# Reshaping an antibody interface against a conjugal transfer protein

Target, a conjugal transfer protein or one domain of it: MEDKQILLDNISKVHTTEMGIDRIKKNLKLNTNDVVEFCKNKILDKNCNIYKQGKNWYCEIDNIKITINSYSYTIITAHLIK

Starting antibody Fv: VH: QVQLQESGAEVMKPGASVKISCKATGYILLFFAHEWVKQRPGHGLEWIGEIRPFTGTTYYNEKFKGKATFTADTSSNTAYMQLSSLTSEDSAVYYCARGTRQGLYWGQGTTLTVSS VL: DIELTQSPATLSVTPGDSVSLSCRASQSVENLLHWYQQKSHESPRLLIKYATRLESGIPSRFSGSGSGTDFTLSINSVETEDFGMYFCQQNYSDPETFGGGTKLEIK

Backbone model:
């Protein structure tokens, strides 16, 4: 099974901390607290480039980079590229 | 429940323009790509293209460049497709769809009839 | 463009029969192939996603198999509400493309 398929098959486990919600909302300039659902749905976008480096998944889509710990499925951060 | 509601059927004259709306209910437009598909007998289903409302980025099938223009209004949770310079070849059912890696969830379709 | 070829064009069956519908891609689409049912005067309905995964709310008599270039939709014990058109779709490469469809009709 490809590394990206492991994340996609386990997308329901993706979560973040309360401080992570605030950081992601600010970083992505979102008007909603549903930042985990936003990130999950961006990861599921057909154009999302998903790769693993070290302990983390990296997901790049729509000028966004999402970083997820591969053991806990915790969104560490998400930010705009450029 | 998740729904895409398209504007109603249109009868138009050649040379006119039309704007078809696709209102999303039960989900946030910003989260997804929105795709447009043309269906008419003898031509099957044709992907027109898509819009990603978060960036406003659009992708068009080369066949429809110059014909179709996509926009999105996140405040009204609605995607739009404008078709310009209408001809009888544009008579079709037009679907909007929410797209992910997991395939398409379709609106009810908008029938467009272009007649002189 | 990736061409999707569906066969047969028409399947005539009696309710209770089991059937298989084929979709062949002109190049690999990995598992990014999806199956839809379209009844007369309705929009398409998603049946199978990622070639093999049953969509929520779809009866278990539907199943999908295959990867890469060769894909199959199977219906175990066809019911009267199953008659209609069936399309495959790839979203692996732009432009997205659809098969020409298989009509499932009553014998």
């Amino acid at each position: 099974m490809e590394d990206k398929q492991i994340l996609l098959d386990n997308i329901s486990k993706v979560h973040t901390t309360e401080m992570g919600i605030d950081r992601i909302k600010k970083n992505l300039k979102l008007n909603t607290n549903d930042v985990v659902e936003f990130c999950k749905n961006k990861i599921l976008d057909k154009n999302c480039n998903i790769y693993k480096q070290g302990k983390n998944w990296y997901c790049e889509i729509d000028n966004i980079k999402i970083t997820i710990n591969s053991y806990s499925y915790t969104i560490i951060t998400a930010h705009l590229i450029k | 429940q998740v729904q895409l509601q398209e504007s109603g059927a249109e009868v138009m004259k050649p040379g006119a323009s039309v704007k078809i709306s696709c209102k999303a209910t039960g989900y946030i437009l910003l989260f997804f790509a929105h795709e447009w598909v043309k269906q008419r007998p003898g031509h099957g289903l044709e992907w027109i293209g898509e819009i990603r409302p978060f960036t406003g980025t659009t992708y068009y099938n080369e066949k429809f460049k110059g014909k179709a223009t996509f926009t999105a209004d996140t405040s009204s949770n609605t995607a739009y497709m404008q078709l310009s310079s209408l001809t009888s070849e544009d008579s079709a059912v037009y679907y909007c769809a929410r797209g992910t890696r997991q395939g398409l969830y379709w609106g009810q379709g908008t029938t467009l009839t272009v007649s002189s | 463009d990736i061409e999707l070829t569906q066969s047969p064009a028409t399947l005539s069956v009696t309710p209770g029969d089991s059937v298989s519908l084929s979709c062949r891609a002109s190049q690999s689409v990995e598992n990014l192939l999806h199956w839809y049912q379209q009844k007369s005067h309705e929009s398409p309905r998603l049946l199978i996603k990622y070639a093999t995964r049953l969509e929520s709310g779809i009866p278990s008599r539907f199943s999908g198999s295959g990867s890469g270039t060769d894909f199959t939709l199977s219906i175990n014990s066809v019911e009267t509400e199953d008659f209609g058109m069936y399309f495959c779709q790839q979203n692996y490469s732009d432009p997205e493309t659809f098969g020409g469809g298989t009509k499932l009709e009553i014998k």

The site spans helical target residues, including Glu37, Phe38, Asn41 and Leu44, a loop bearing Asp45 and Lys46, and a nearby patch around Asp62, Ile64 and Leu80. Antibody residues are marked VH or VL, and unmarked residues belong to the target. Numbering is sequential along each chain.

Nothing here is measured in a laboratory: every structure and outcome is computed. Each round modifies the working design, the best so far, and is compared with it.

## Round 1: VL Asn31→Asp + VL Asp94→Trp

VL Asn31 grazes Gln5, while VL Asp94 forms a salt bridge with Lys46. The predicted verdict on changing both is strongly destabilizing for binding.

The variant cannot be placed reliably on the target. Replacing a charge partner with a bulky ring may be responsible, but the two effects cannot be separated. The starting design stays.

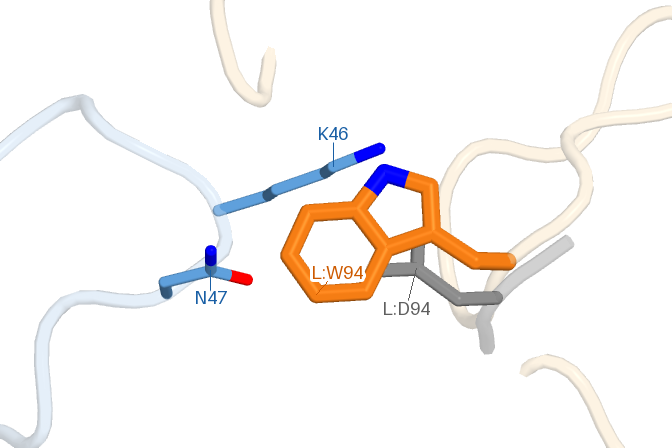
VL Asp94→Trp near Lys46 and Asn47, with the old side chain gray, the new one orange and target residues blue. Throughout, dashed lines are the polar contacts of just the one model drawn; some don't hold up in repeat predictions, and the text doesn't count them.

## Round 2: VH Glu50→Pro

VH Glu50 in CDR-H2 also pairs with Lys46, as do VL Asp94 and VL Glu96. With proline here, the modelled interaction benefits greatly.

Proline makes no lasting target contact, but VH Thr55 gains a hydrogen bond to Asp62 and VL Glu96 settles against Lys46. Acids crowded around one lysine repel each other and are costly to strip of water, so removing one may relieve the site. This becomes the working design.

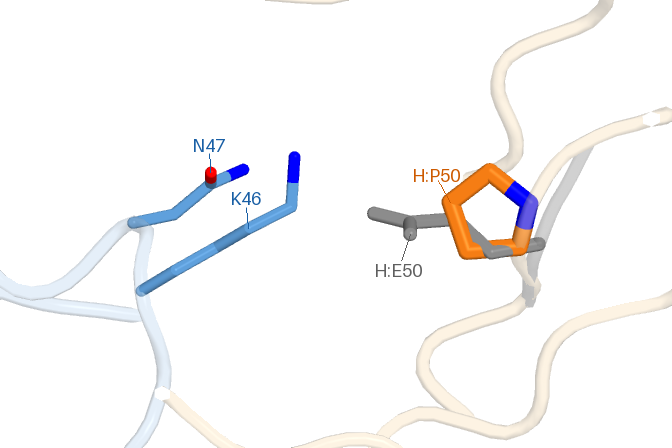
VH Glu50→Pro near Lys46 and Asn47.

## Round 3: VH Ala33→Val + VL Asp94→Ser

VH Ala33 just reaches Asp45, and VL Asp94 still pairs with Lys46. The model suggests that these changes leave affinity far lower than before.

Valine rests against Asp45, but serine only brushes Lys46. VH Leu30 loses its backbone hydrogen bond to Lys42, VH Arg52 leaves Asp62, and VH Phe54 leaves Leu80. The missing charge or the added bulk could be displacing the loops. Neither change is kept.

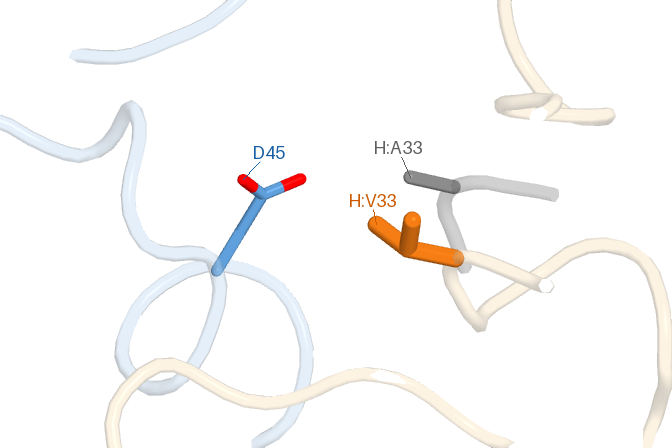
VH Ala33→Val beside Asp45.

## Round 4: VH Phe54→Tyr + VH Arg101→Val + VH Gln102→Glu

VH Phe54 lies against Phe38, Asp62, Ile64 and Leu80. In CDR-H3, VH Arg101 contacts Leu8 and Leu44 through Lys46 and hydrogen-bonds to the target backbone, though close to the like charge of Lys4. VH Gln102 skims Leu44. Were the antibody to take on all three changes, the expected result would be improved binding.

Tyrosine keeps the hydrophobic contacts and adds a hydrogen bond to the Leu28 backbone. Valine retains contact with Leu44 and Lys46 and the backbone bond to Leu44, giving up arginine's other bonds but avoiding Lys4. Glutamate still skims Leu44, and VH Thr100 now rests on it. The new hydroxyl plausibly helps, though no change is isolated. All three carry forward.

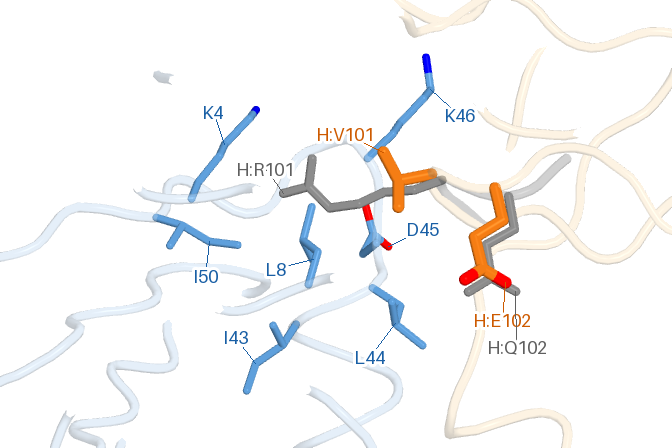
VH Arg101→Val + VH Gln102→Glu, with Lys4, Leu8, Leu44 and Lys46.

## Round 5: VL Glu96→Asp

VL Glu96 in CDR-L3 lies along Lys46 and forms a salt bridge with it. Carrying aspartate, the antibody is predicted to bind about as well as the working design.

The shorter acid loses the packing but keeps the bridge, suggesting that charge matters more than length here. Glutamate stays.

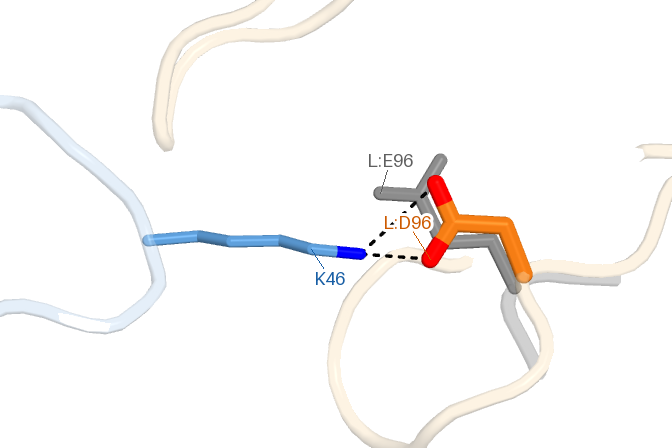
VL Glu96→Asp beside Lys46.

## Round 6: VH Arg52→His

VH Arg52 forms a salt bridge with Asp45 and touches Asn47 and Asp62. With histidine, the antibody is expected to bind much less readily.

No dependable bound structure emerges. Histidine is shorter and mostly uncharged at neutral pH, so it probably cannot serve this acidic patch. Arginine stays.

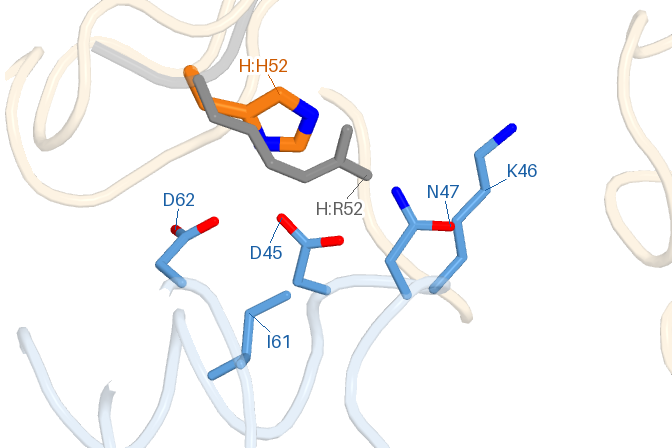
VH Arg52→His near Asp45, Asn47 and Asp62.

## Round 7: VH Leu30→Ile + VH Val101→Arg

VH Leu30 touches Phe38, and VH Val101 contacts Leu44 and Lys46, bonding backbone to backbone with the former. The computed verdict on this pair is stabilizing for binding.

Isoleucine keeps Phe38 and restores the backbone hydrogen bond to Lys42. Arginine again reaches Leu8 and bonds to the backbones of Asp45 and Cys48, which may outweigh its closeness to Lys4. Its return hints that valine was not the source of the gain in round 4, although isoleucine's share is unknown. Both changes join the working design.

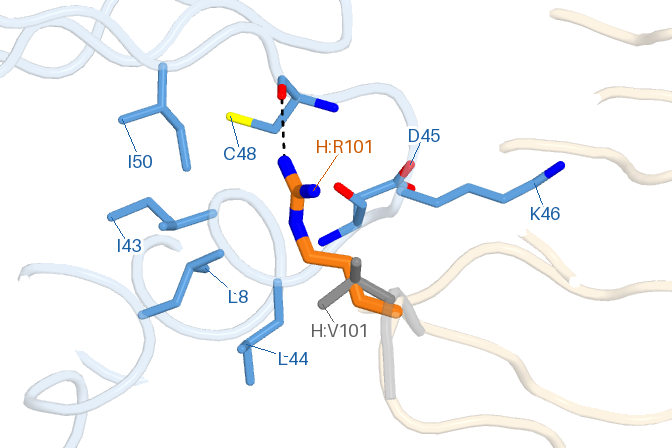
VH Val101→Arg among Leu8, Leu44, Asp45 and Cys48.

## Round 8: VH Phe31→Arg + VH Thr55→Pro

VH Phe31 in CDR-H1 covers Thr32, Asp34, Glu37 and Phe38, while VH Thr55 rests on Asp62. With both replaced, the predicted interaction suffers badly.

The model finds no convincing placement. Despite the nearby acids, arginine may be a poor substitute for a flat ring, or proline may distort CDR-H2. Both are discarded.

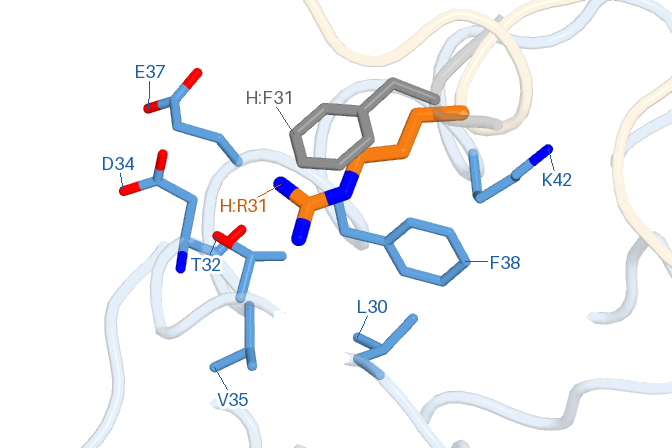
VH Phe31→Arg laid onto the earlier design's pose, near Asp34, Glu37 and Phe38.

## Round 9: VH Thr100→Ile

VH Thr100 sits against Leu44. The model suggests that isoleucine leaves affinity about where it was.

It touches the same leucine and reaches nothing new, so either branched side chain seems adequate. Threonine stays.

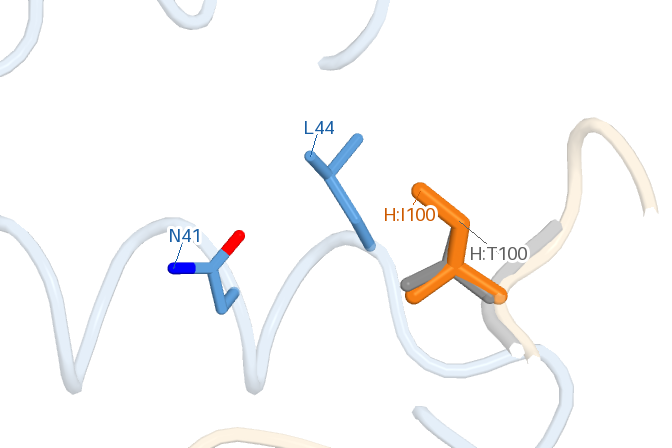
VH Thr100→Ile near Asn41 and Leu44.

## Round 10: VH Phe31→Trp + VH Glu35→Lys + VL Asp94→Glu

VH Phe31 covers the patch around Phe38. VH Glu35 grazes Lys46, with which VL Asp94 pairs. Making these changes would bring a large predicted loss of binding.

The bound arrangement is too uncertain to interpret. A new lysine could repel Lys46, but the larger ring and longer acid might also fit poorly. None is kept.

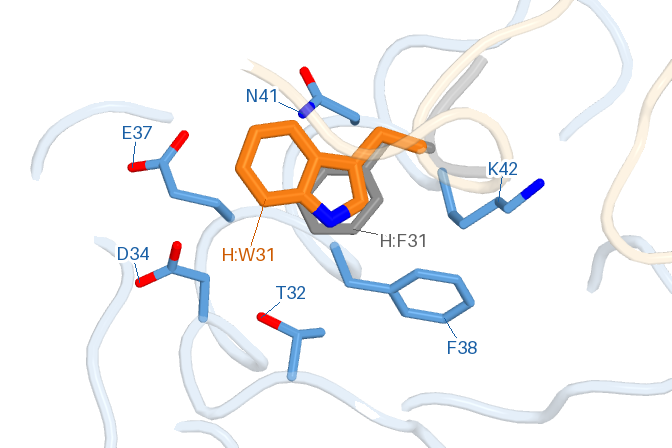
VH Phe31→Trp near Glu37, Phe38 and Asn41.

## Round 11: VH Phe31→Leu

Here only VH Phe31, spanning Thr32, Asp34, Glu37 and Phe38, is replaced. Carrying leucine, the antibody is predicted to be a far weaker binder.

Leucine holds Glu37 and Phe38 but misses Thr32 and Asp34. Elsewhere, VH Arg52 leaves Asp62 and VH Arg101 gains a bond to the Leu44 backbone. Hydrophobicity alone appears insufficient, and the patch probably needs phenylalanine's shape. The ring stays.

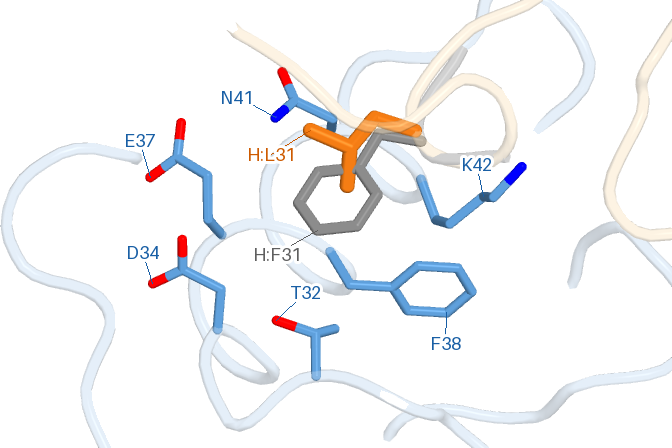
VH Phe31→Leu near Thr32, Asp34, Glu37 and Phe38.

## Round 12: VH Phe31→His + VH Arg52→His + VH Tyr54→Phe

VH Phe31 covers its patch, VH Arg52 pairs with Asp45, and VH Tyr54 bonds to the Leu28 backbone. This variant is expected to bind much less readily.

VH His31 gains a hydrogen bond to Asn41 but misses Thr32 and Asp34, and VH Ile28 also leaves Thr32. VH His52 retains only Asp62, while VH Phe54 keeps its packing without the Leu28 bond. Given round 6, losing the arginine could suffice to explain the decline. All three are dropped.

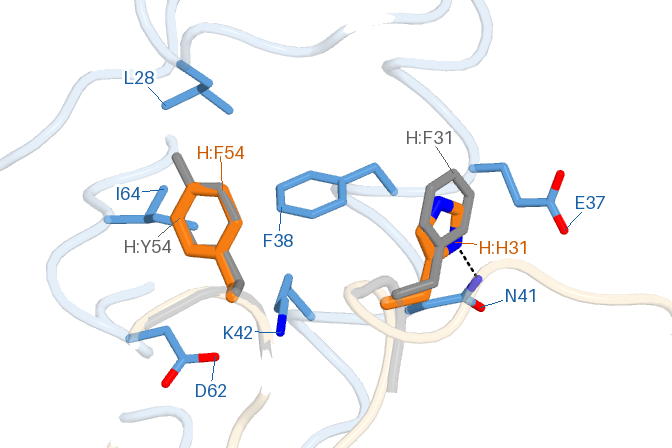
VH Tyr54→Phe + VH Phe31→His, with Leu28, Phe38, Asn41 and Ile64.

## Round 13: VH Arg52→Lys + VH Arg101→Asn

VH Arg52 pairs with Asp45, while VH Arg101 bonds to the backbone of the same loop. The predicted verdict on replacing both is severely destabilizing.

No trustworthy complex results. Lysine keeps the charge but lacks arginine's broad hydrogen-bonding group, and asparagine is much shorter, so either could be responsible. Both arginines stay.

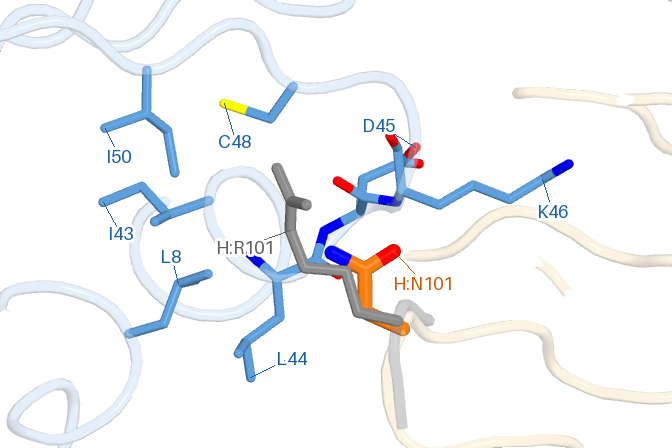
VH Arg101→Asn laid onto the earlier design's pose, near Leu44, Asp45 and Cys48.

## Round 14: VH Phe32→Tyr + VH Arg52→Ala + VL Glu96→Asp

VH Phe32 touches Asn41, VH Arg52 pairs with Asp45, and VL Glu96 pairs with Lys46. Under these changes, the modelled interaction suffers greatly.

Tyrosine adds a hydrogen bond to Asn41 and aspartate keeps its salt bridge. Alanine, however, only brushes Asp62, which VH Tyr54 no longer touches. Since the aspartate alone was neutral and VH position 52 was already sensitive, the missing arginine is the likeliest cause. The working design stands.

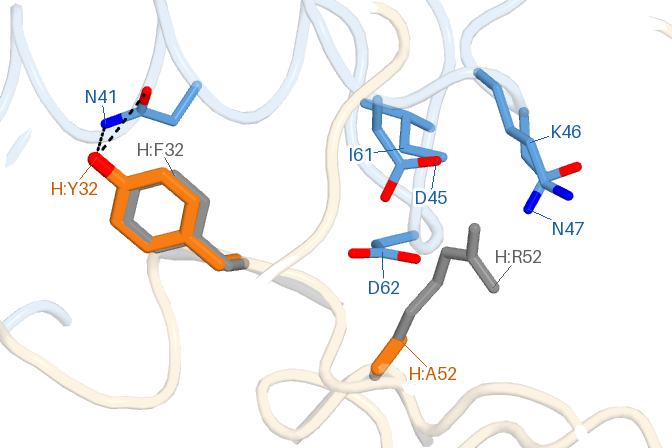
VH Arg52→Ala + VH Phe32→Tyr, with Asn41, Asp45 and Asp62.

## Round 15: VH Phe31→Trp + VH Arg101→Phe + VL Arg53→Tyr

VH Phe31 spans Thr32 to Phe38, VH Arg101 bonds to the backbones of Asp45 and Cys48, and VL Arg53 forms a salt bridge with Asp9. The model suggests that these changes leave affinity far lower.

Tryptophan trades Thr32 for Asn41. Phenylalanine keeps the packing and the Leu44 backbone bond but loses those to Asp45 and Cys48, and tyrosine makes no stable contact. VH Arg52 gains a salt bridge to Asp62, apparently too little to compensate. The blame cannot be apportioned, and none is kept.

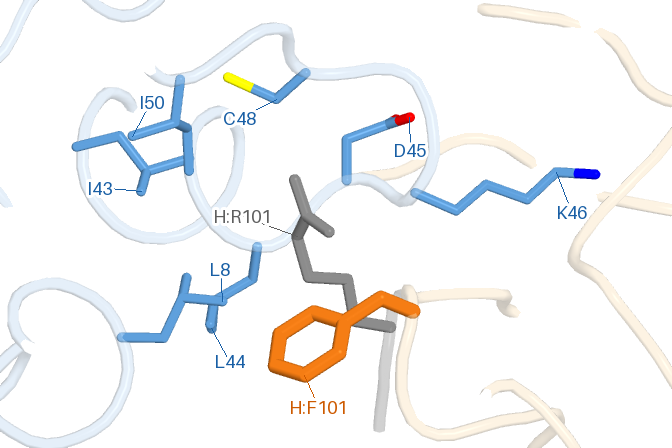
VH Arg101→Phe near Leu8, Leu44 and Lys46.

## The final design

The best design is that of round 7, carrying VH Leu30→Ile + VH Glu50→Pro + VH Phe54→Tyr + VH Gln102→Glu. It is predicted to bind far better than the start, with a confidently modelled interface.

Final sequence: VH: QVQLQESGAEVMKPGASVKISCKATGYILIFFAHEWVKQRPGHGLEWIGPIRPYTGTTYYNEKFKGKATFTADTSSNTAYMQLSSLTSEDSAVYYCARGTREGLYWGQGTTLTVSS VL: DIELTQSPATLSVTPGDSVSLSCRASQSVENLLHWYQQKSHESPRLLIKYATRLESGIPSRFSGSGSGTDFTLSINSVETEDFGMYFCQQNYSDPETFGGGTKLEIK

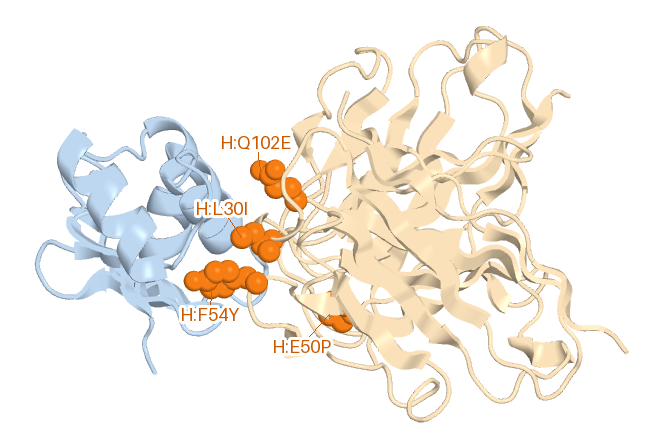
The whole final complex, with the target pale blue, the antibody pale orange and side chains that differ from the start as orange spheres.

## What the predictions favor

Single changes most clearly support phenylalanine at VH 31, covering Thr32, Asp34, Glu37 and Phe38, and arginine at VH 52, pairing with Asp45. Every variant replacing either fares much worse.

Around Lys46, the predictions favor proline over glutamate at VH 50, with acids retained at VL 94 and VL 96. Either acid serves at VL 96, while VL Asp94 is only ever changed alongside other residues.

Combined changes give softer support to VH Ile30 on Phe38, VH Tyr54 joining hydrophobic packing to a Leu28 backbone bond, VH Arg101 reaching the backbones of Asp45 and Cys48, and VL Arg53 facing Asp9. Against Leu44, VH 100 accepts threonine or isoleucine.

The predictions argue against crowding Lys46 with acids, and against giving up VH Phe31 or VH Arg52, even in a variant that gains a hydrogen bond elsewhere.